Designing an antibody Fv against a Leptotrichia THUMP domain protein

The surface this Fv covered was a mostly helical patch, rich in charged side chains and bordered by a short loop and part of a strand. It belongs to a THUMP domain-containing protein from Leptotrichia sp. oral taxon 215.

Target sequence: MILLGRKNNIIKNRGFQMCLEEIESYLKDKYHLNSLLIKKKELILIIEGDGNNIRKDRALNDLKIKFSSYKIPDKIEIIKRFERTVTGKIKIKV

Starting Fv: VH: EVQLVESGGGLVQPGKSLKLSCEASGFTFSDNVMHWVRQAPGRGLESVAYISGDSRDIKYADAVKGRFTVSRDNAKNLLFLQMNILKSEDTAMYYCARYDAGIYYWGQGTMVTVSS VL: DIQMTQSPSSLPASLGDRVTINCQASQDISDAFNWYQQKPGKAPKLLIYYATELIDGVPSRFSGSGSGRDSSFTISSLESEDIGSYYCQQGYIPLLTFGPGTKLEIK

A model of the two together, with the target as the first chain:
């Protein structure tokens, strides 16, 4: 299933409520990284990249220090490019 | 301009209590993790405590667990360190520090002397 | 917890010398090594973060390198104002952990 955007940015992780957009916006604003945070069984952060490993690594390190531990992703995935709608929203393949 | 100003240090007797404060300005305090770091005279730097912006992630150095409590008042831009059951080995300059994206900003420190 | 070690503990050197201080972490911390200078009676001053990134206003004679478990800090030509203590610090996980320090002295 392809998601054309996200209806619910507030999820519960490790017993605490968190906002998925908080992490995504931080990475965009501070590190110029496009990302999508998804809660399934695990908290998965998907980062759009083409091999800029230094910026990605420093951004991920910053997350671990800046945010409370319950907000830290369980897995990190790299995708070359997100598919987007004509309105610019990221499509999520389910 | 980022400013961090520690206060509340002084001379105290062993077994007594003291509360340190750090007043922050020039950044959004509630978005930032904060640290207490100390340095005994002639010694190296030693972490004391860490507190996340929402106070939900707190850590202490082993030497102070059970005796010290870190807290914050985000409405007043204040960081605190409640120090109980003080020992002579707690004598040190105490700094607060702010982390932002790989960079640590430090206050001037406040001196705590624990002596009979 | 991540333990940090430093060598040497004391470093006598002459003006104009190339000076190198080494730091080791107890585990891989990628490039999350920070380097501080501290003058007597002053707060620590951050010089280098992420092993190689020079803080604005720090003279270019200071440099850093390394990743994984090892980082090095170098002063290319020692000046009298560089005397003081130098600390490495891991920037990888809370709590902050510092090396024991290196005292740099003119011999």
């Amino acid at each position: 299933m392809i998601l054309l955007g996200r209806k619910n940015n507030i999820i519960k992780n490790r017993g605490f409520q968190m906002c998925l957009e908080e992490i995504e916006s931080y990475l965009k604003d501070k590190y110029h990284l496009n990302s999508l945070l998804i809660k399934k069984k695990e908290l998965i952060l998907i980062i759009e990249g083409d091999g800029n490993n230094i910026r990605k690594d420093r951004a991920l390190n910053d997350l671990k220090i800046k945010f409370s531990s319950y907000k830290i992703p369980d897995k990190i995935e790299i995708i070359k490019r997100f598919e987007r709608t004509v309105t610019g929203k990221i499509k999520i393949k389910v | 301009e980022v400013q961090l100003v520690e206060s509340g240090g002084g001379l105290v007797q062993p077994g007594k209590s003291l509360k340190l404060s750090c007043e922050a300005s020039g950044f959004t305090f509630s978005d930032n993790v904060m640290h207490w770091v100390r340095q005994a005279p002639g010694r190296g730097l030693e972490s004391v405590a860490y507190i996340s912006g929402d106070s939900r992630d707190i850590k202490y150095a082993d030497a102070v667990k059970g005796r010290f409590t870190v807290s914050r008042d985000n409405a007043k831009n204040l960081l605190f360190l409640q120090m109980n059951i003080l020992k002579s080995e707690d004598t040190a300059m105490y700094y607060c520090a702010r982390y932002d994206a790989g960079i640590y900003y430090w206050g001037q420190g406040t001196m705590v002397t624990v002596s009979s | 917890d991540i333990q940090m070690t430093q060598s040497p503990s004391s470093l006598p050197a002459s003006l104009g010398d190339r000076v190198t201080i080494n730091c080791q972490a107890s585990q891989d911390i990628s490039d999350a090594f920070n380097w501080y200078q501290q003058k007597p009676g002053k707060a620590p001053k951050l010089l280098i973060y992420y092993a190689t990134e020079l803080i604005d206003g720090v003279p270019s004679r200071f440099s850093g390198s390394g990743s994984g478990r090892d980082s090095s800090f170098t002063i290319s030509s020692l000046e009298s104002e560089d005397i003081g203590s130098y600390y490495c610090q891991q920037g990888y996980i809370p709590l902050l952990t510092f090396g024991p320090g290196t005292k740099l002295e003119i011999k």

All structures were predicted, and each outcome came from comparing computed interface scores, with nothing measured. HC and LC mark the binder's heavy and light chains, each numbered sequentially. The baseline means the best design at that point.

1. HC D57I replaced a CDR-H2 aspartate that lay against target S68 and hydrogen-bonded to the backbone of target S69. The design scored below the baseline. Isoleucine still touched target S68, but the backbone bond disappeared, as did the bond from HC S52 to target S68. This edge of the site probably needed a polar partner.

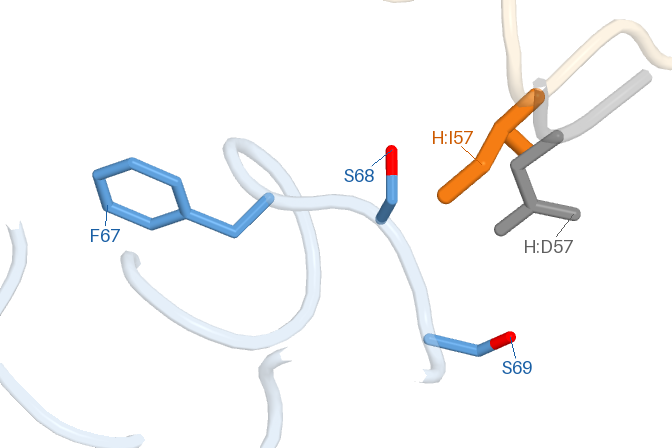
HC D57I beside target F67, S68 and S69, with the old side chain gray, the new one orange and target residues blue. In every panel, a dashed line is a polar contact in that particular model; some don't hold up in repeat predictions, and the text doesn't count them.

2. LC Y50I changed a CDR-L2 tyrosine that rested on target R58 and hydrogen-bonded to its backbone. Predicted affinity fell sharply, and the complex could no longer be modelled reliably. Isoleucine has neither a flat ring to lay against arginine nor a hydroxyl, and either loss may have mattered.

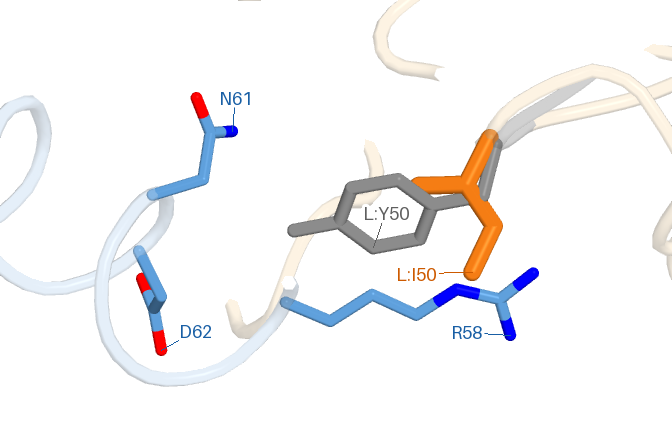
LC Y50I laid onto the earlier pose, with target R58, N61 and D62.

3. LC Y92D put an aspartate in CDR-L3, where tyrosine had grazed target N61, K64 and I65. It scored far below the baseline and left the binding geometry uncertain. Such light contacts did not explain so large a drop, though the ring may have supported the loop's shape.

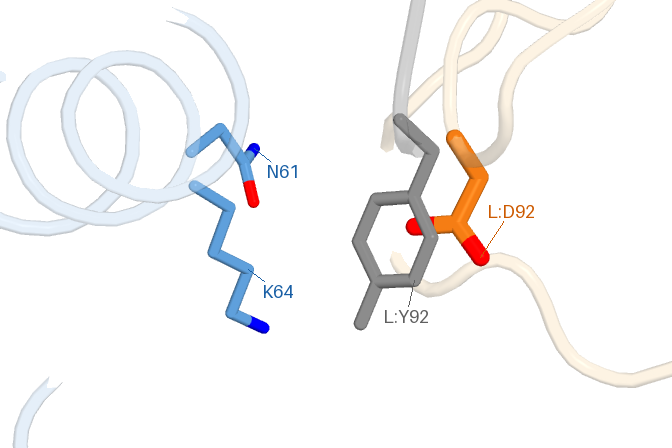
LC Y92D near target N61 and K64.

4. LC E53L exchanged a CDR-L2 glutamate that lay along target R58 and formed a salt bridge with it. The result was a steep fall in predicted affinity, with no dependable placement of the Fv. Leucine offers similar bulk without the charge, which pointed to the salt bridge as the important part.

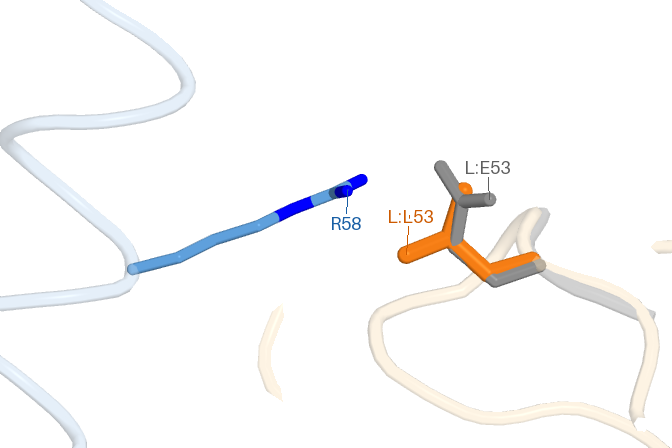
LC E53L overlaid on the earlier pose beside target R58.

5. LC Y50L substituted leucine for the tyrosine that contacted target R58 and its backbone. This design scored far below the baseline, and its docking was unresolved. Leucine branches farther from the backbone than isoleucine, so the earlier loss was probably more than a matter of branching.

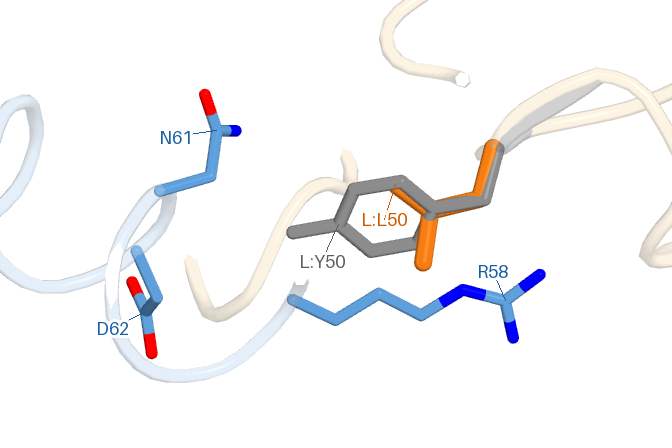
LC Y50L placed on the earlier pose, with target R58, N61 and D62.

6. HC Y104H altered a CDR-H3 tyrosine in marginal contact with target I65. Predicted affinity fell. Histidine made no consistent target contact, and HC Y99 lost its hydrogen bond and packing with target D62. New contacts did not compensate: HC N32 bonded to target K66, the HC D100 backbone bonded to target K30, and LC L96 met target I65. The tyrosine may have helped position CDR-H3.

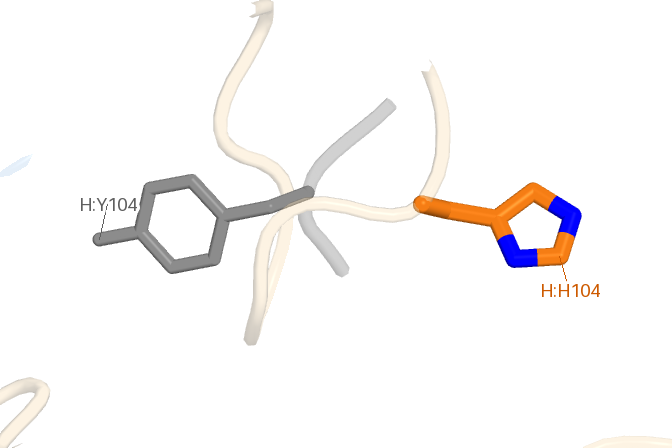
HC Y104H with the old binder laid onto the new pose and no target residue close enough to draw.

7. HC R56V shortened a CDR-H2 arginine that leaned on target F16 and Y70 and hydrogen-bonded to the latter. The design scored about level with the baseline and was not kept. Valine retained contact with both rings without the hydrogen bond, suggesting that packing was this position's main contribution.

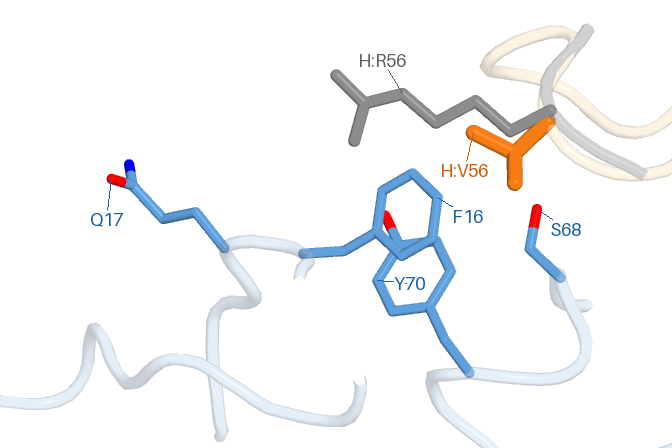
HC R56V among target F16, Q17, S68 and Y70.

8. LC Y50H placed a smaller, polar ring where tyrosine had met target R58. Predicted affinity dropped a long way, and no trustworthy arrangement emerged. Aromatic character alone was apparently insufficient, perhaps because histidine cannot reach as far as the tyrosine hydroxyl.

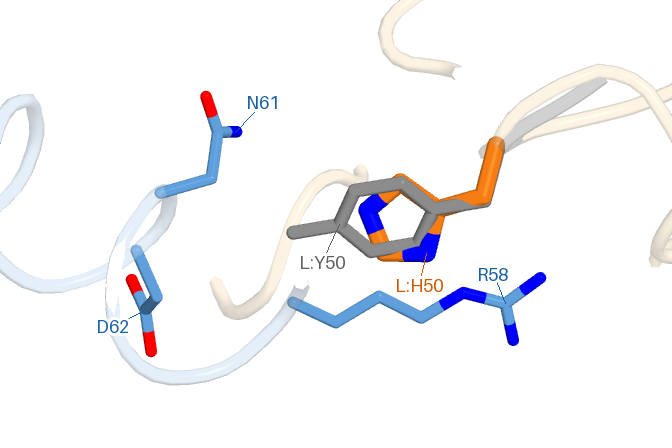
LC Y50H superimposed on the earlier pose, with target R58, N61 and D62.

9. LC E53W swapped the glutamate paired with target R58 for tryptophan. It scored far below the baseline, with a model too uncertain to assign contacts. Tryptophan can stack against arginine, but this result, like the leucine one, suggested a need for negative charge.

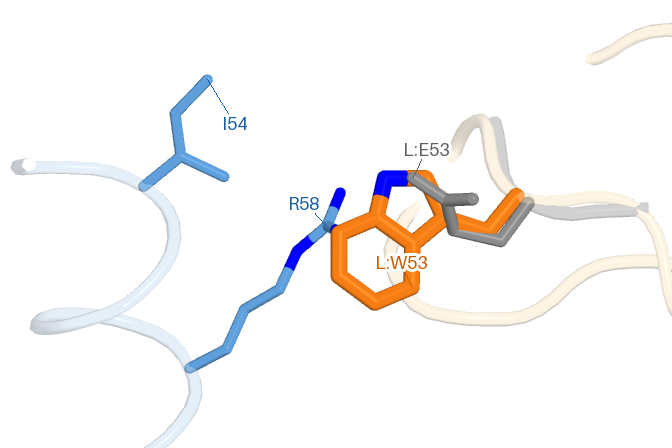
LC E53W laid onto the earlier pose near target I54 and R58.

10. LC Y92H revisited the tyrosine that brushed target N61, K64 and I65. Predicted affinity fell, though less than with aspartate. Histidine gained hydrogen bonds to target N61 and K64, but such bonds need not make up for lost bulk. Its ring may have preserved part of the support tyrosine provided.

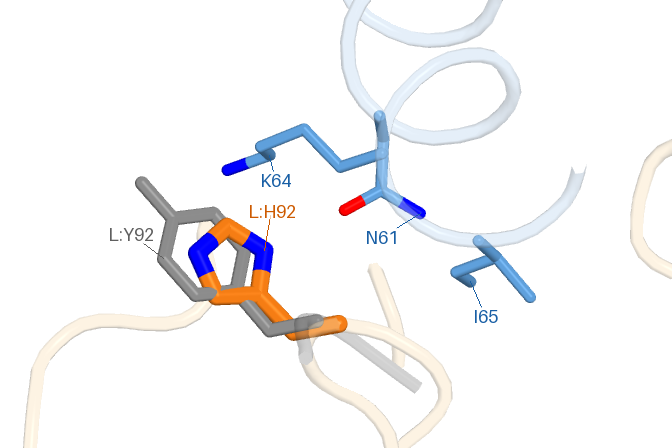
LC Y92H with target N61, K64 and I65.

11. HC S52A removed the hydroxyl from a CDR-H2 serine that hydrogen-bonded to target S68. The design scored above the baseline and took its place. Alanine simply nestled against target S68. That residue also had a polar partner in HC D54, so the hydroxyl may have been dispensable and a methyl group an easier fit.

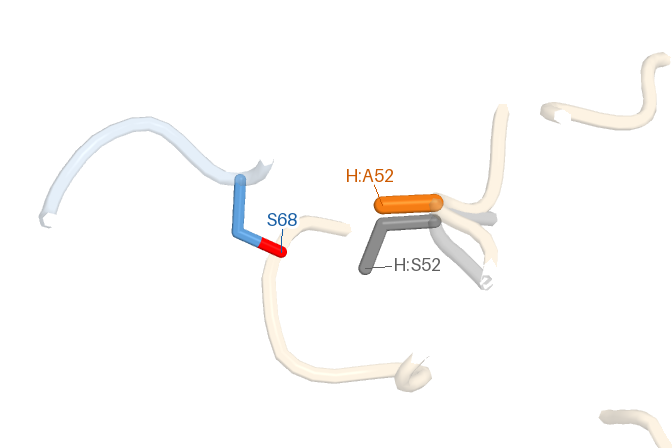
HC S52A next to target S68.

12. LC T52S, made with HC S52A in place, trimmed a CDR-L2 threonine at the fringe of target R58. Predicted affinity was essentially unchanged, and the baseline stayed. Serine kept the faint contact, while LC Y50 lost a hydrogen bond to target N61 that was present in the new baseline. Neither that bond nor the methyl group seemed decisive.

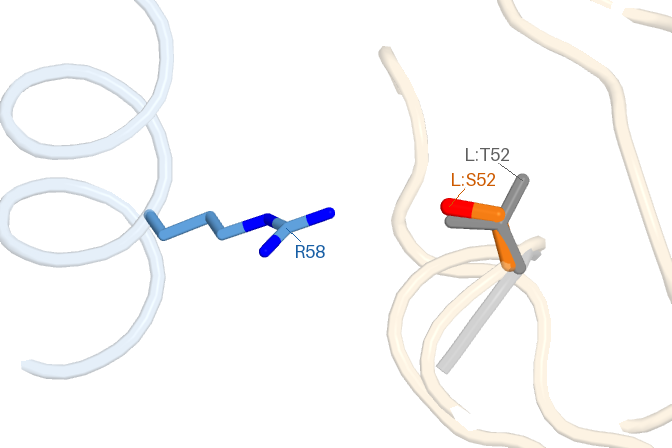
LC T52S beside target R58.

13. LC I93T introduced a smaller, polar residue in CDR-L3, where isoleucine had skimmed target I65. Predicted affinity rose, and the mutation joined HC S52A in the baseline. Threonine touched target I65 just as lightly, so the contacts did not explain the gain.

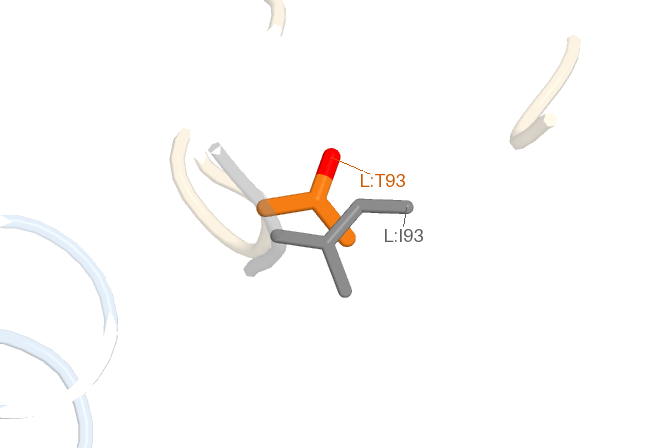
LC I93T, with no target residue near enough to draw.

14. LC T52S was tried on the updated baseline, again changing a threonine that just reached target R58. The two designs scored about the same, and threonine stayed. Serine made the same glancing contact, supporting the view that the methyl group contributed little.

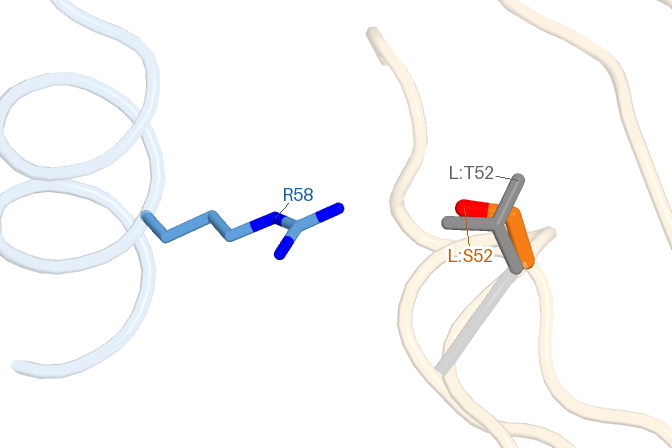
LC T52S and the nearby target R58.

15. LC T93M put a longer, flexible side chain in place of the threonine bordering target I65. Predicted affinity held steady, and methionine was not carried forward. It brushed target K64 and I65. Since nonpolar methionine did about as well as threonine, polarity alone was unlikely to explain the advantage over isoleucine.

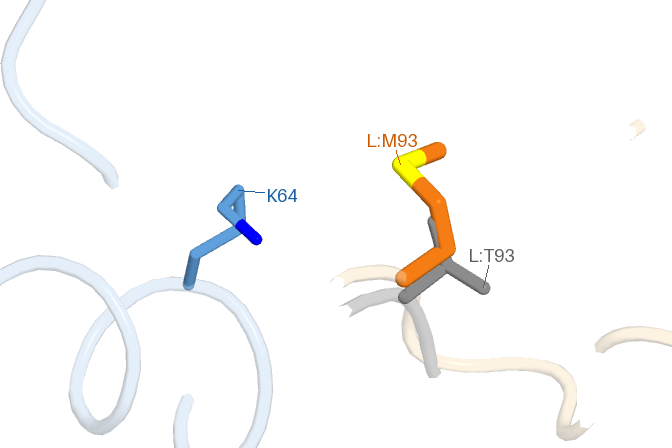
LC T93M near target K64.

16. LC Y50R replaced a tyrosine that now lay against target R58, bonded to it through both side chain and backbone, and hydrogen-bonded to target N61. The design scored far below the baseline and gave no reliable complex. Repulsion from target R58 may have contributed, but the uncharged replacements also fared badly, so losing tyrosine's particular fit was the likelier common cause.

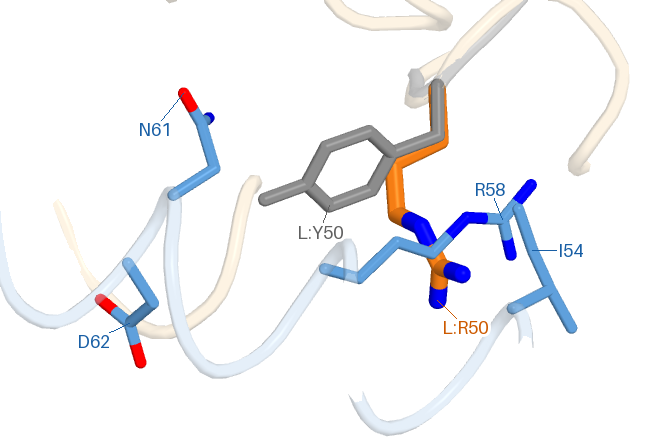
LC Y50R overlaid on the earlier pose, with target I54, R58, N61 and D62.

The best design overall carried HC S52A and LC I93T. It scored far above the starting Fv, and its interface was predicted with confidence.

Final Fv: VH: EVQLVESGGGLVQPGKSLKLSCEASGFTFSDNVMHWVRQAPGRGLESVAYIAGDSRDIKYADAVKGRFTVSRDNAKNLLFLQMNILKSEDTAMYYCARYDAGIYYWGQGTMVTVSS VL: DIQMTQSPSSLPASLGDRVTINCQASQDISDAFNWYQQKPGKAPKLLIYYATELIDGVPSRFSGSGSGRDSSFTISSLESEDIGSYYCQQGYTPLLTFGPGTKLEIK

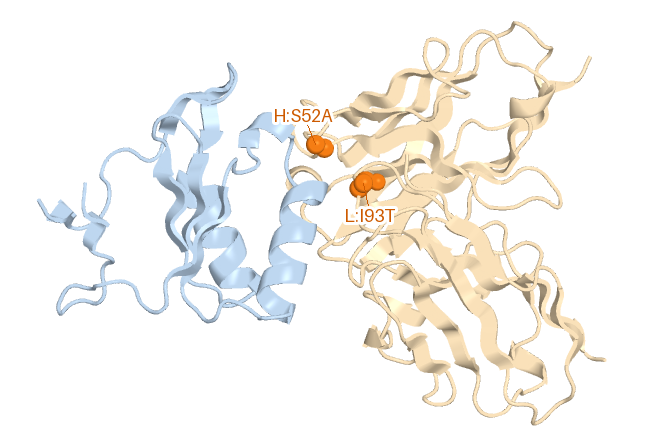
The final complex, with the target pale blue, the binder pale orange, and the HC S52A and LC I93T side chains as orange spheres.

The predictions most clearly favored tyrosine at LC 50 and glutamate at LC 53 around target R58, which also formed a salt bridge with LC D31. Elsewhere, HC Y99 covered target D62, I65 and K66, HC Y50 bonded to the backbone of target I65, and HC D100 and HC D54 paired with target K30 and K71, respectively. Those residues, like LC D31, were never varied, so their importance was inferred from contacts alone.

Near target S68, the models preferred alanine to serine at HC 52 and aspartate to isoleucine at HC 57, while either arginine or valine at HC 56 could cover target F16 and Y70. Threonine or methionine suited LC 93. The predictions argued against replacing LC Y50, making LC E53 or HC D57 hydrophobic, and shrinking LC Y92 or HC Y104, even though those tyrosines had little direct contact with the target.